Shaping an antibody against a MarR family regulator

We start with an antibody Fv, a heavy chain (HC) paired with a light chain (LC), set against a MarR family transcriptional regulator from Actinomycetes, or possibly one domain of it. Nothing here is measured in the laboratory: structures and binding outcomes alike are computed predictions.

The target: MPAKSPKPKKSKASHEVEVRRVYDPPEPVDGVRVLVDRLWPRGMAKGDERIAGVEWCKDVAPSSELRTWYGHEEERFGEFAERYRAELAEGAAGEALAHLRELAAGGPLTLLTSTKAVPLSHAAVLREVLGEG

The starting design: VH: EVQLQESGPSLVKPSQTLSLTCSVTGDSITKYIWSWIRKFPGNKLEYMGYIFFNGDTDYHPSLKSRISITRDTSKNQHYLQLSSVTTEDTATYYCANQDFDYWGEGTLVTVSA VL: DIVLTQSPATLSVTPGDSVSLSCRASQSVEDELHWYQQKSHESPRLLIKYADELESGIPSRFSGSGSGTDFTLSINSVETEDFGMYFCQQVWNLPFTFGGGTKLEIK

Predicted starting complex, target first:
Amino acid sequence: MPAKSPKPKKSKASHEVEVRRVYDPPEPVDGVRVLVDRLWPRGMAKGDERIAGVEWCKDVAPSSELRTWYGHEEERFGEFAERYRAELAEGAAGEALAHLRELAAGGPLTLLTSTKAVPLSHAAVLREVLGEG
Amino acid sequence: EVQLQESGPSLVKPSQTLSLTCSVTGDSITKYIWSWIRKFPGNKLEYMGYIFFNGDTDYHPSLKSRISITRDTSKNQHYLQLSSVTTEDTATYYCANQDFDYWGEGTLVTVSA
Amino acid sequence: DIVLTQSPATLSVTPGDSVSLSCRASQSVEDELHWYQQKSHESPRLLIKYADELESGIPSRFSGSGSGTDFTLSINSVETEDFGMYFCQQVWNLPFTFGGGTKLEIK
Repeated sequence: MPAKSPKPKKSKASHEVEVRRVYDPPEPVDGVRVLVDRLWPRGMAKGDERIAGVEWCKDVAPSSELRTWYGHEEERFGEFAERYRAELAEGAAGEALAHLRELAAGGPLTLLTSTKAVPLSHAAVLREVLGEG
Repeated sequence: EVQLQESGPSLVKPSQTLSLTCSVTGDSITKYIWSWIRKFPGNKLEYMGYIFFNGDTDYHPSLKSRISITRDTSKNQHYLQLSSVTTEDTATYYCANQDFDYWGEGTLVTVSA
Repeated sequence: DIVLTQSPATLSVTPGDSVSLSCRASQSVEDELHWYQQKSHESPRLLIKYADELESGIPSRFSGSGSGTDFTLSINSVETEDFGMYFCQQVWNLPFTFGGGTKLEIK
């Protein structure tokens, strides 16, 4: 049944960006759904409904070097966020970020990640970055 | 049942390009992410890189300047190219799928003058 | 790169013994750790995926345990076909890495 939460009544130039785990059921309010991990989600066959129609934007993910250093250690999150923002300022990551900004301008955008601790994830940083525009 | 078989030359001279083929039977290569792994003398295993569903690739950083993984979906094959080889590239080369539950038999490539 | 350290390097046993092989990661890899057997002149064979999930077709005498940084492969009552090399692999982050291996040999 499509009787779910209504779409936000925000302006077309400023849409809400949400973060969800890729394993959660999709919801109509998600809008455009984009996977922002560098690695393909564990246990997701190409035809899985949870990933059906999802764009995979792996270039926006942190470098493997930064992810290894971070290790999702809570004490490192602040420095991780700073270093990740620096990666997002240039190169393939910067181009991928620009693409996400275009998607967000066109309507609701949901960032998907397999990361268990979503508030400590790069997707949380991306949500903040996309909200600053 | 998915089966993989590596093929290519067993001897390559330094500075040449190593080229290997992974032939896949039993299913379409477009359903899987495929990888190449090599095993050096002395039992050291090294992941080399992946080719994804859409043809995009991701490579080990130490190999990024020399490696190319490609595919031909009409032949159900994927390929490894490693340029500018040295004797340090002597190894047994394997192809495998994303979950590492299907491996080829491996092919020994010796790099020697 | 995430370093996996396997111990012991060699384990000499008599068929029927029960053994444990260790793999230690330089940082947490959660449960993203696989175990392989490789006999002479064969390709690696996946035994255990994701720390403790027995791969289809693998005898139940094999089991895996652990999470984070410390992992164990156990073989209950070693059989003659079990001798060979055993490797662990982390798939938590790129580049994926392997341990140096443990050789299981007949005493």

Numbering runs sequentially along each chain, and residues without an HC or LC label are the target's.

The heavy chain offers hydrophobic side chains: HC Ile33 and HC Phe53 rest on Trp40, the latter also on Lys46, and HC Phe52 lies against Trp56. The light chain surrounds Arg42 with the acidic LC Asp31, Glu32 and Glu53, together with LC Tyr50. Its third binding loop, CDR-L3, reaches from Arg38 and Leu39 to the helix carrying Ser64, Arg67 and Thr68. At each step, we compare a variant with the incumbent, the best design so far.

Step 1. We begin with HC F53I, in CDR-H2, where the phenylalanine ring lies against Trp40 and Lys46. In terms of binding the target, this swap is predicted to make the binder far inferior to the incumbent. No reliable bound arrangement emerges, so we have no new contacts to inspect. A plausible reading is that a shorter, branched isoleucine cannot replace the flat ring against the tryptophan and the lysine's carbon chain.

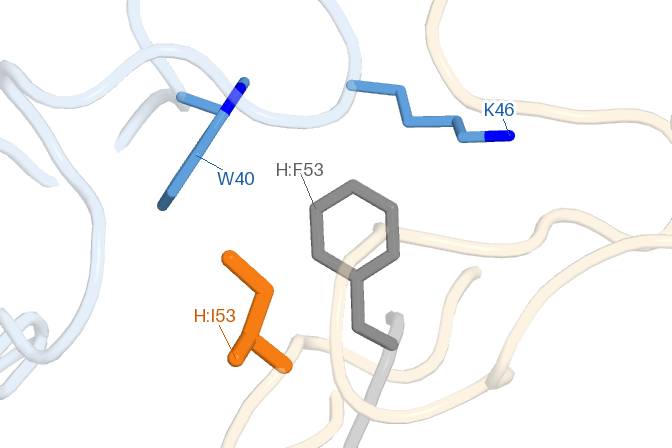
HC F53I beside Trp40 and Lys46, with the old side chain in gray, the new one in orange and the target's residues in blue. Here and below, any dashes link polar atoms that lie close in one sampled model; the discussion ignores those that don't recur across predictions.

Step 2. Next comes HC D58Q with LC W92E. HC Asp58 has no consistent contact with the target, while LC Trp92 rests on Arg67 and Gly71 and hydrogen-bonds to Arg67 through its backbone. The pair leaves us a much weaker binder, by prediction. The complex cannot be modelled with confidence. Glutamate may fit poorly here, or HC Asp58 may matter indirectly; we cannot separate the two.

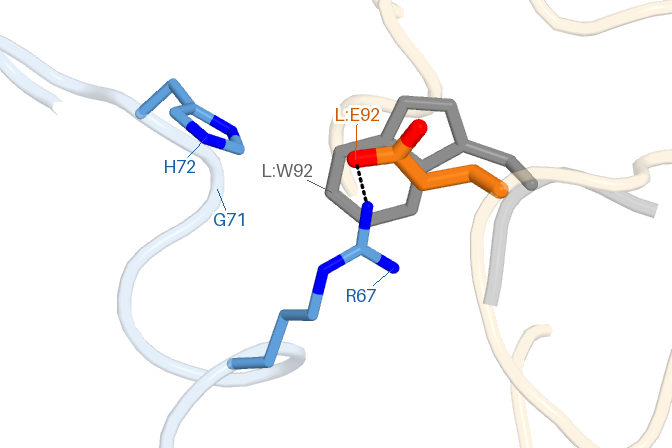
LC W92E, shown with Arg67, Gly71 and His72.

Step 3. Now take HC F53W with LC L94V. HC Phe53 sits on Trp40 and Lys46, and LC Leu94 on Arg38 and Leu39. As long as both swaps are included, the binder is expected to underperform the incumbent. The tryptophan keeps the old ring's partners, but the valine only grazes Leu39 and Ser64. Elsewhere, HC Phe52 meets Trp40 and HC Asp99 hydrogen-bonds to the Gly43 backbone, while LC Glu53 loses its salt bridge to Arg42. Valine's shorter reach is a likely cost, though the bulkier ring could contribute.

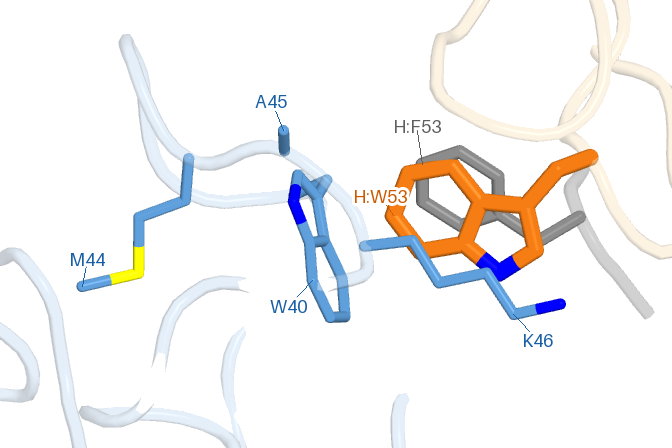
HC F53W, shown with Trp40, Met44, Ala45 and Lys46.

Step 4. Here we combine HC I33V, at a residue touching Trp40, with LC L94F, at the leucine against Arg38 and Leu39. With the incumbent as the baseline, the combination sharply lowers predicted affinity. We get no trustworthy picture of the complex. Valine might leave a gap, or phenylalanine might crowd its site, but neither is tested alone.

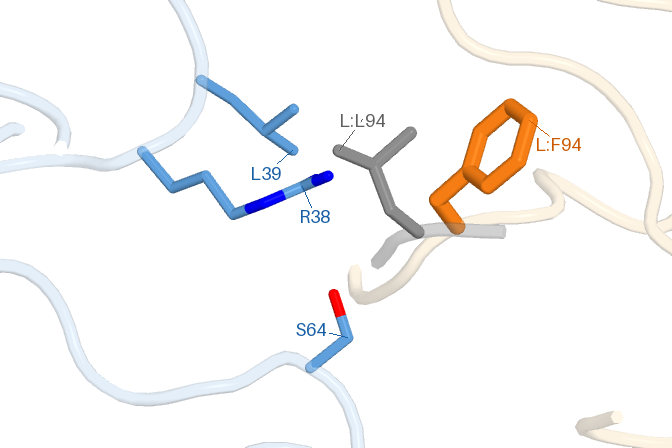
LC L94F, shown with Arg38, Leu39 and Ser64.

Step 5. Consider LC W92D, replacing the large ring that lies on Arg67 and Gly71. This variant is predicted to bind the target more avidly than the incumbent. Aspartate keeps the backbone hydrogen bond to Arg67, adds a salt bridge to it, and both touches and hydrogen-bonds to His72. LC Glu30 also settles against His72, and LC Asn93 against Thr68. A short acid seems to suit this basic, polar corner. We carry the swap forward.

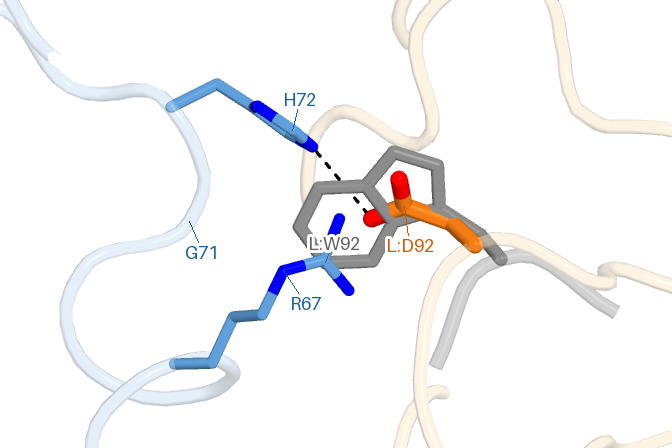
LC W92D, shown with Arg67, Gly71 and His72.

Step 6. We turn to CDR-H1 and HC K31E, where the lysine only brushes Lys46. As a result of this swap, predicted affinity is gained. The glutamate also makes only glancing contact, but the HC Thr30 backbone now hydrogen-bonds to Lys46, and HC Ile33 reaches Trp56. Replacing a positive charge with a negative one probably relieves repulsion from Lys46 and lets the loop settle. This becomes the incumbent.

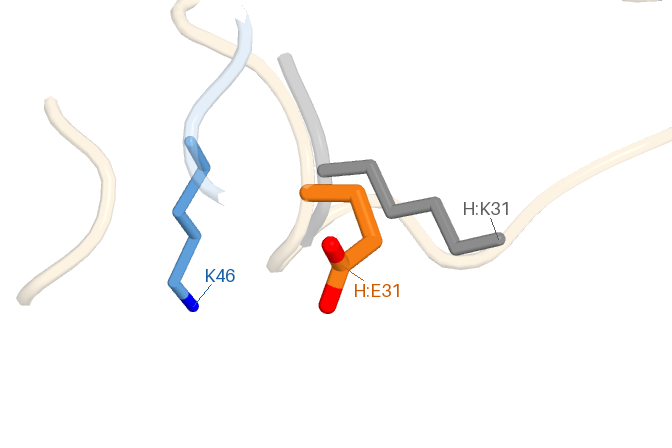
HC K31E, shown with Lys46.

Step 7. The swap is LC D31T, at an aspartate that now forms salt bridges with Arg42 and Lys116. For predicted binding, it puts the design on par with the incumbent. Threonine makes little contact with either residue, and the LC Glu53 bridge to Arg42 goes too. The contacts do not explain the tie, though exposed salt bridges often contribute little because water competes for the charges. The incumbent stays.

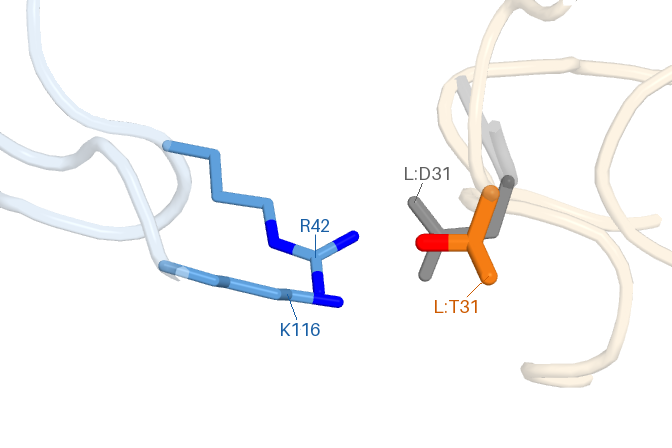
LC D31T, shown with Arg42 and Lys116.

Step 8. Now we pair HC F53M with LC Y50D, replacing the ring on Trp40 and Lys46 and the ring on Arg42. These swaps leave a weaker predicted binder. Methionine keeps the same neighbors, and the aspartate forms a salt bridge with Arg42. LC Val91 also meets Arg42, and HC Asp99 bonds to the Gly43 backbone. However, LC Asp31 and LC Glu53 lose their bridges to Arg42, and HC Thr30 its bond to Lys46. The added acid may merely displace existing partners, and losing either ring could also hurt.

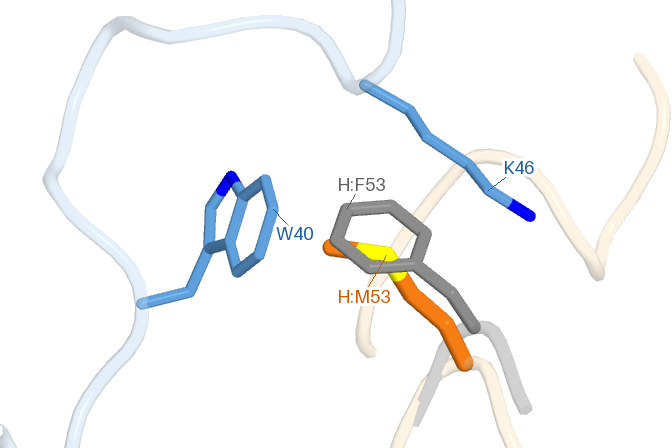
HC F53M, shown with Trp40 and Lys46.

Step 9. Within CDR-H2, we make HC F52D/N54Y. HC Phe52 currently lies against Trp56 and Lys58, while HC Asn54 has no lasting contact. With this pair included, the binder is expected to outbind the incumbent. The aspartate still touches Trp56 and forms a salt bridge with Lys58, the new tyrosine rests on Lys46, and HC Tyr50 gains a hydrogen bond to Lys58. A lysine offers both a charged tip and a greasy stem, and these swaps appear to exploit one feature each. We cannot divide the credit, and both go forward.

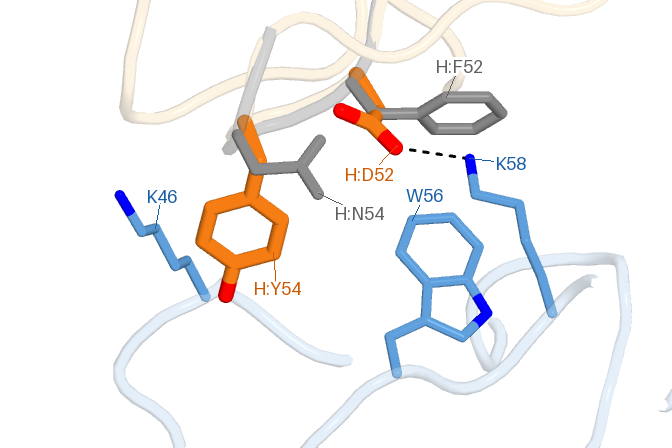
HC F52D/N54Y, shown with Lys46, Trp56 and Lys58.

Step 10. Next is HC E31D with LC F96S. In the incumbent, HC Glu31 now forms a salt bridge with Lys46, and LC Phe96 covers Leu39. Against that baseline, the pair lowers computed affinity. The shorter aspartate scarcely reaches Lys46, and the serine makes no steady contact. Lost charge pairing, lost hydrophobic cover, or both could be responsible.

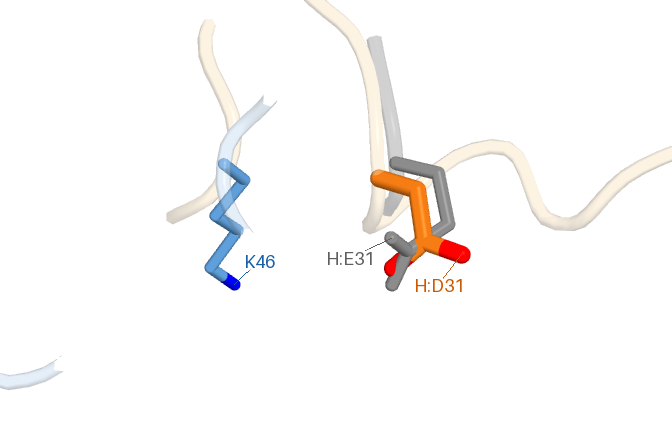
HC E31D, shown with Lys46.

Step 11. We try LC D92F, at the aspartate that engages Arg67 and His72. This variant is predicted to bind less avidly than the incumbent. Phenylalanine leans on Arg67 and keeps the backbone hydrogen bond, but gives up the salt bridge and His72. LC Glu30 no longer rests on His72, nor HC Phe53 on Trp56, a contact the incumbent has acquired. Nonpolar bulk apparently cannot substitute for the acid's polar interactions.

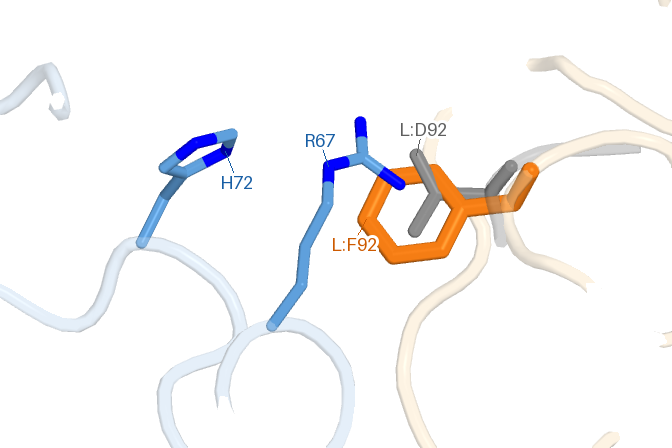
LC D92F, shown with Arg67 and His72.

Step 12. Next door is LC N93D. The asparagine lies on Arg67 and hydrogen-bonds to Arg67, Thr68 and the Ser64 backbone. With this swap, predicted affinity is lost. Aspartate forms a salt bridge with Arg67 and bonds to Thr68, including its backbone, but lets go of Ser64. An amide can donate a hydrogen bond to a backbone carbonyl, which a carboxylate cannot, and that may outweigh the added charge pair.

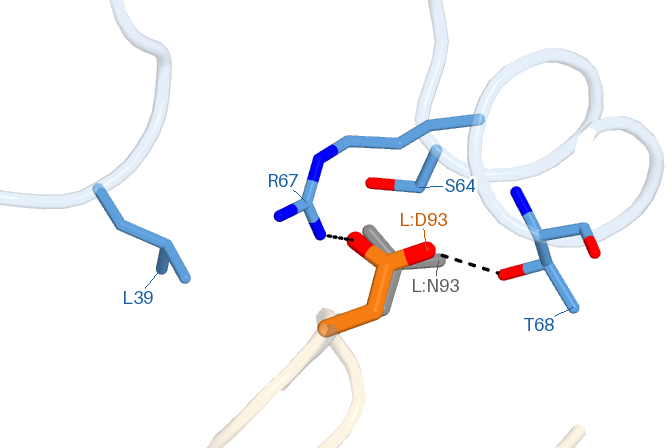
LC N93D, shown with Leu39, Ser64, Arg67 and Thr68.

Step 13. LC D92Y/N93H changes both neighbors, which together hold Ser64, Arg67, Thr68 and His72. This is expected to make the binder far inferior to the incumbent. Tyrosine retains only a hydrogen bond to His72, histidine simply rests on Arg67, and LC Glu30 loses hold of His72. Together, the rings seem to dismantle a polar network suited to smaller side chains.

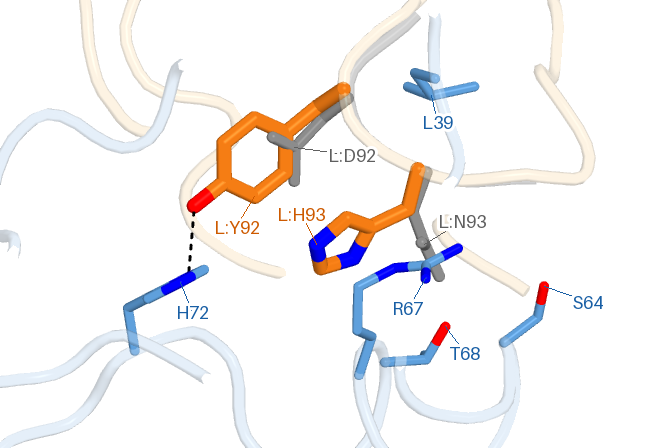
LC D92Y/N93H, shown with Leu39, Ser64, Arg67, Thr68 and His72.

Step 14. Now take LC D92Q, again replacing the acid that pairs with Arg67 and bonds to His72. It leaves the design a weaker binder, by prediction. Only the backbone bond to Arg67 survives at this position, while LC Glu30 parts from His72 and HC Phe53 from Trp56. Glutamine is neutral and longer, so polarity alone appears insufficient.

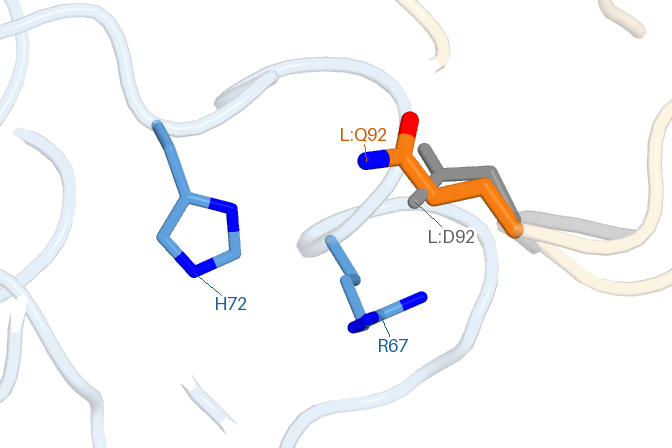
LC D92Q, shown with Arg67 and His72.

The best design overall is the one from step 9, carrying HC K31E/F52D/N54Y and LC W92D. It is predicted to bind far better than the start, with a confidently modelled interface.

Its sequence: VH: EVQLQESGPSLVKPSQTLSLTCSVTGDSITEYIWSWIRKFPGNKLEYMGYIDFYGDTDYHPSLKSRISITRDTSKNQHYLQLSSVTTEDTATYYCANQDFDYWGEGTLVTVSA VL: DIVLTQSPATLSVTPGDSVSLSCRASQSVEDELHWYQQKSHESPRLLIKYADELESGIPSRFSGSGSGTDFTLSINSVETEDFGMYFCQQVDNLPFTFGGGTKLEIK

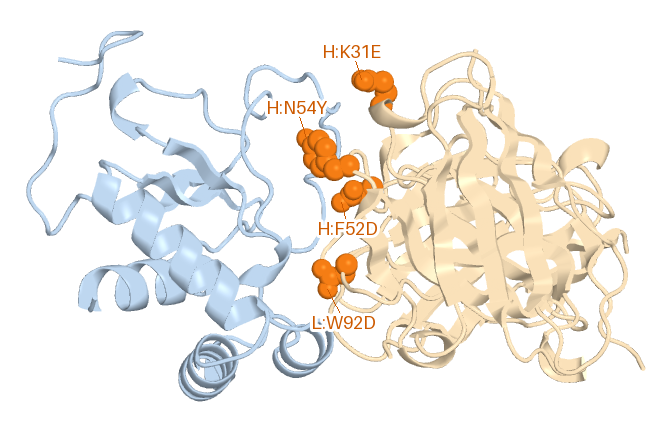
The whole final complex, with the target in pale blue, the binder in pale orange and the side chains that differ from the start as orange spheres.

So what does this target want? The predictions favor well-placed acids facing its basic residues: aspartate at LC 92 for Arg67 and His72, glutamate at HC 31 near Lys46, and aspartate at HC 52 for Lys58, tested only together with tyrosine at HC 54. They also favor phenylalanine at HC 53 against Trp40 and Lys46, and the neutral amide of LC Asn93 along the helix. HC Ile33, LC Leu94 and LC Phe96 supply hydrophobic contacts that look worth keeping, although that evidence comes from paired swaps.

The predictions argue against isoleucine at HC 53, and against rings or glutamine at LC 92. Nor do they reward acid everywhere: it is a setback at LC 93, brings no gain at LC 50 in the pairing tried, and appears dispensable at LC 31. They favor a negative charge where it has the right reach and leaves neighboring hydrogen bonds and packing intact.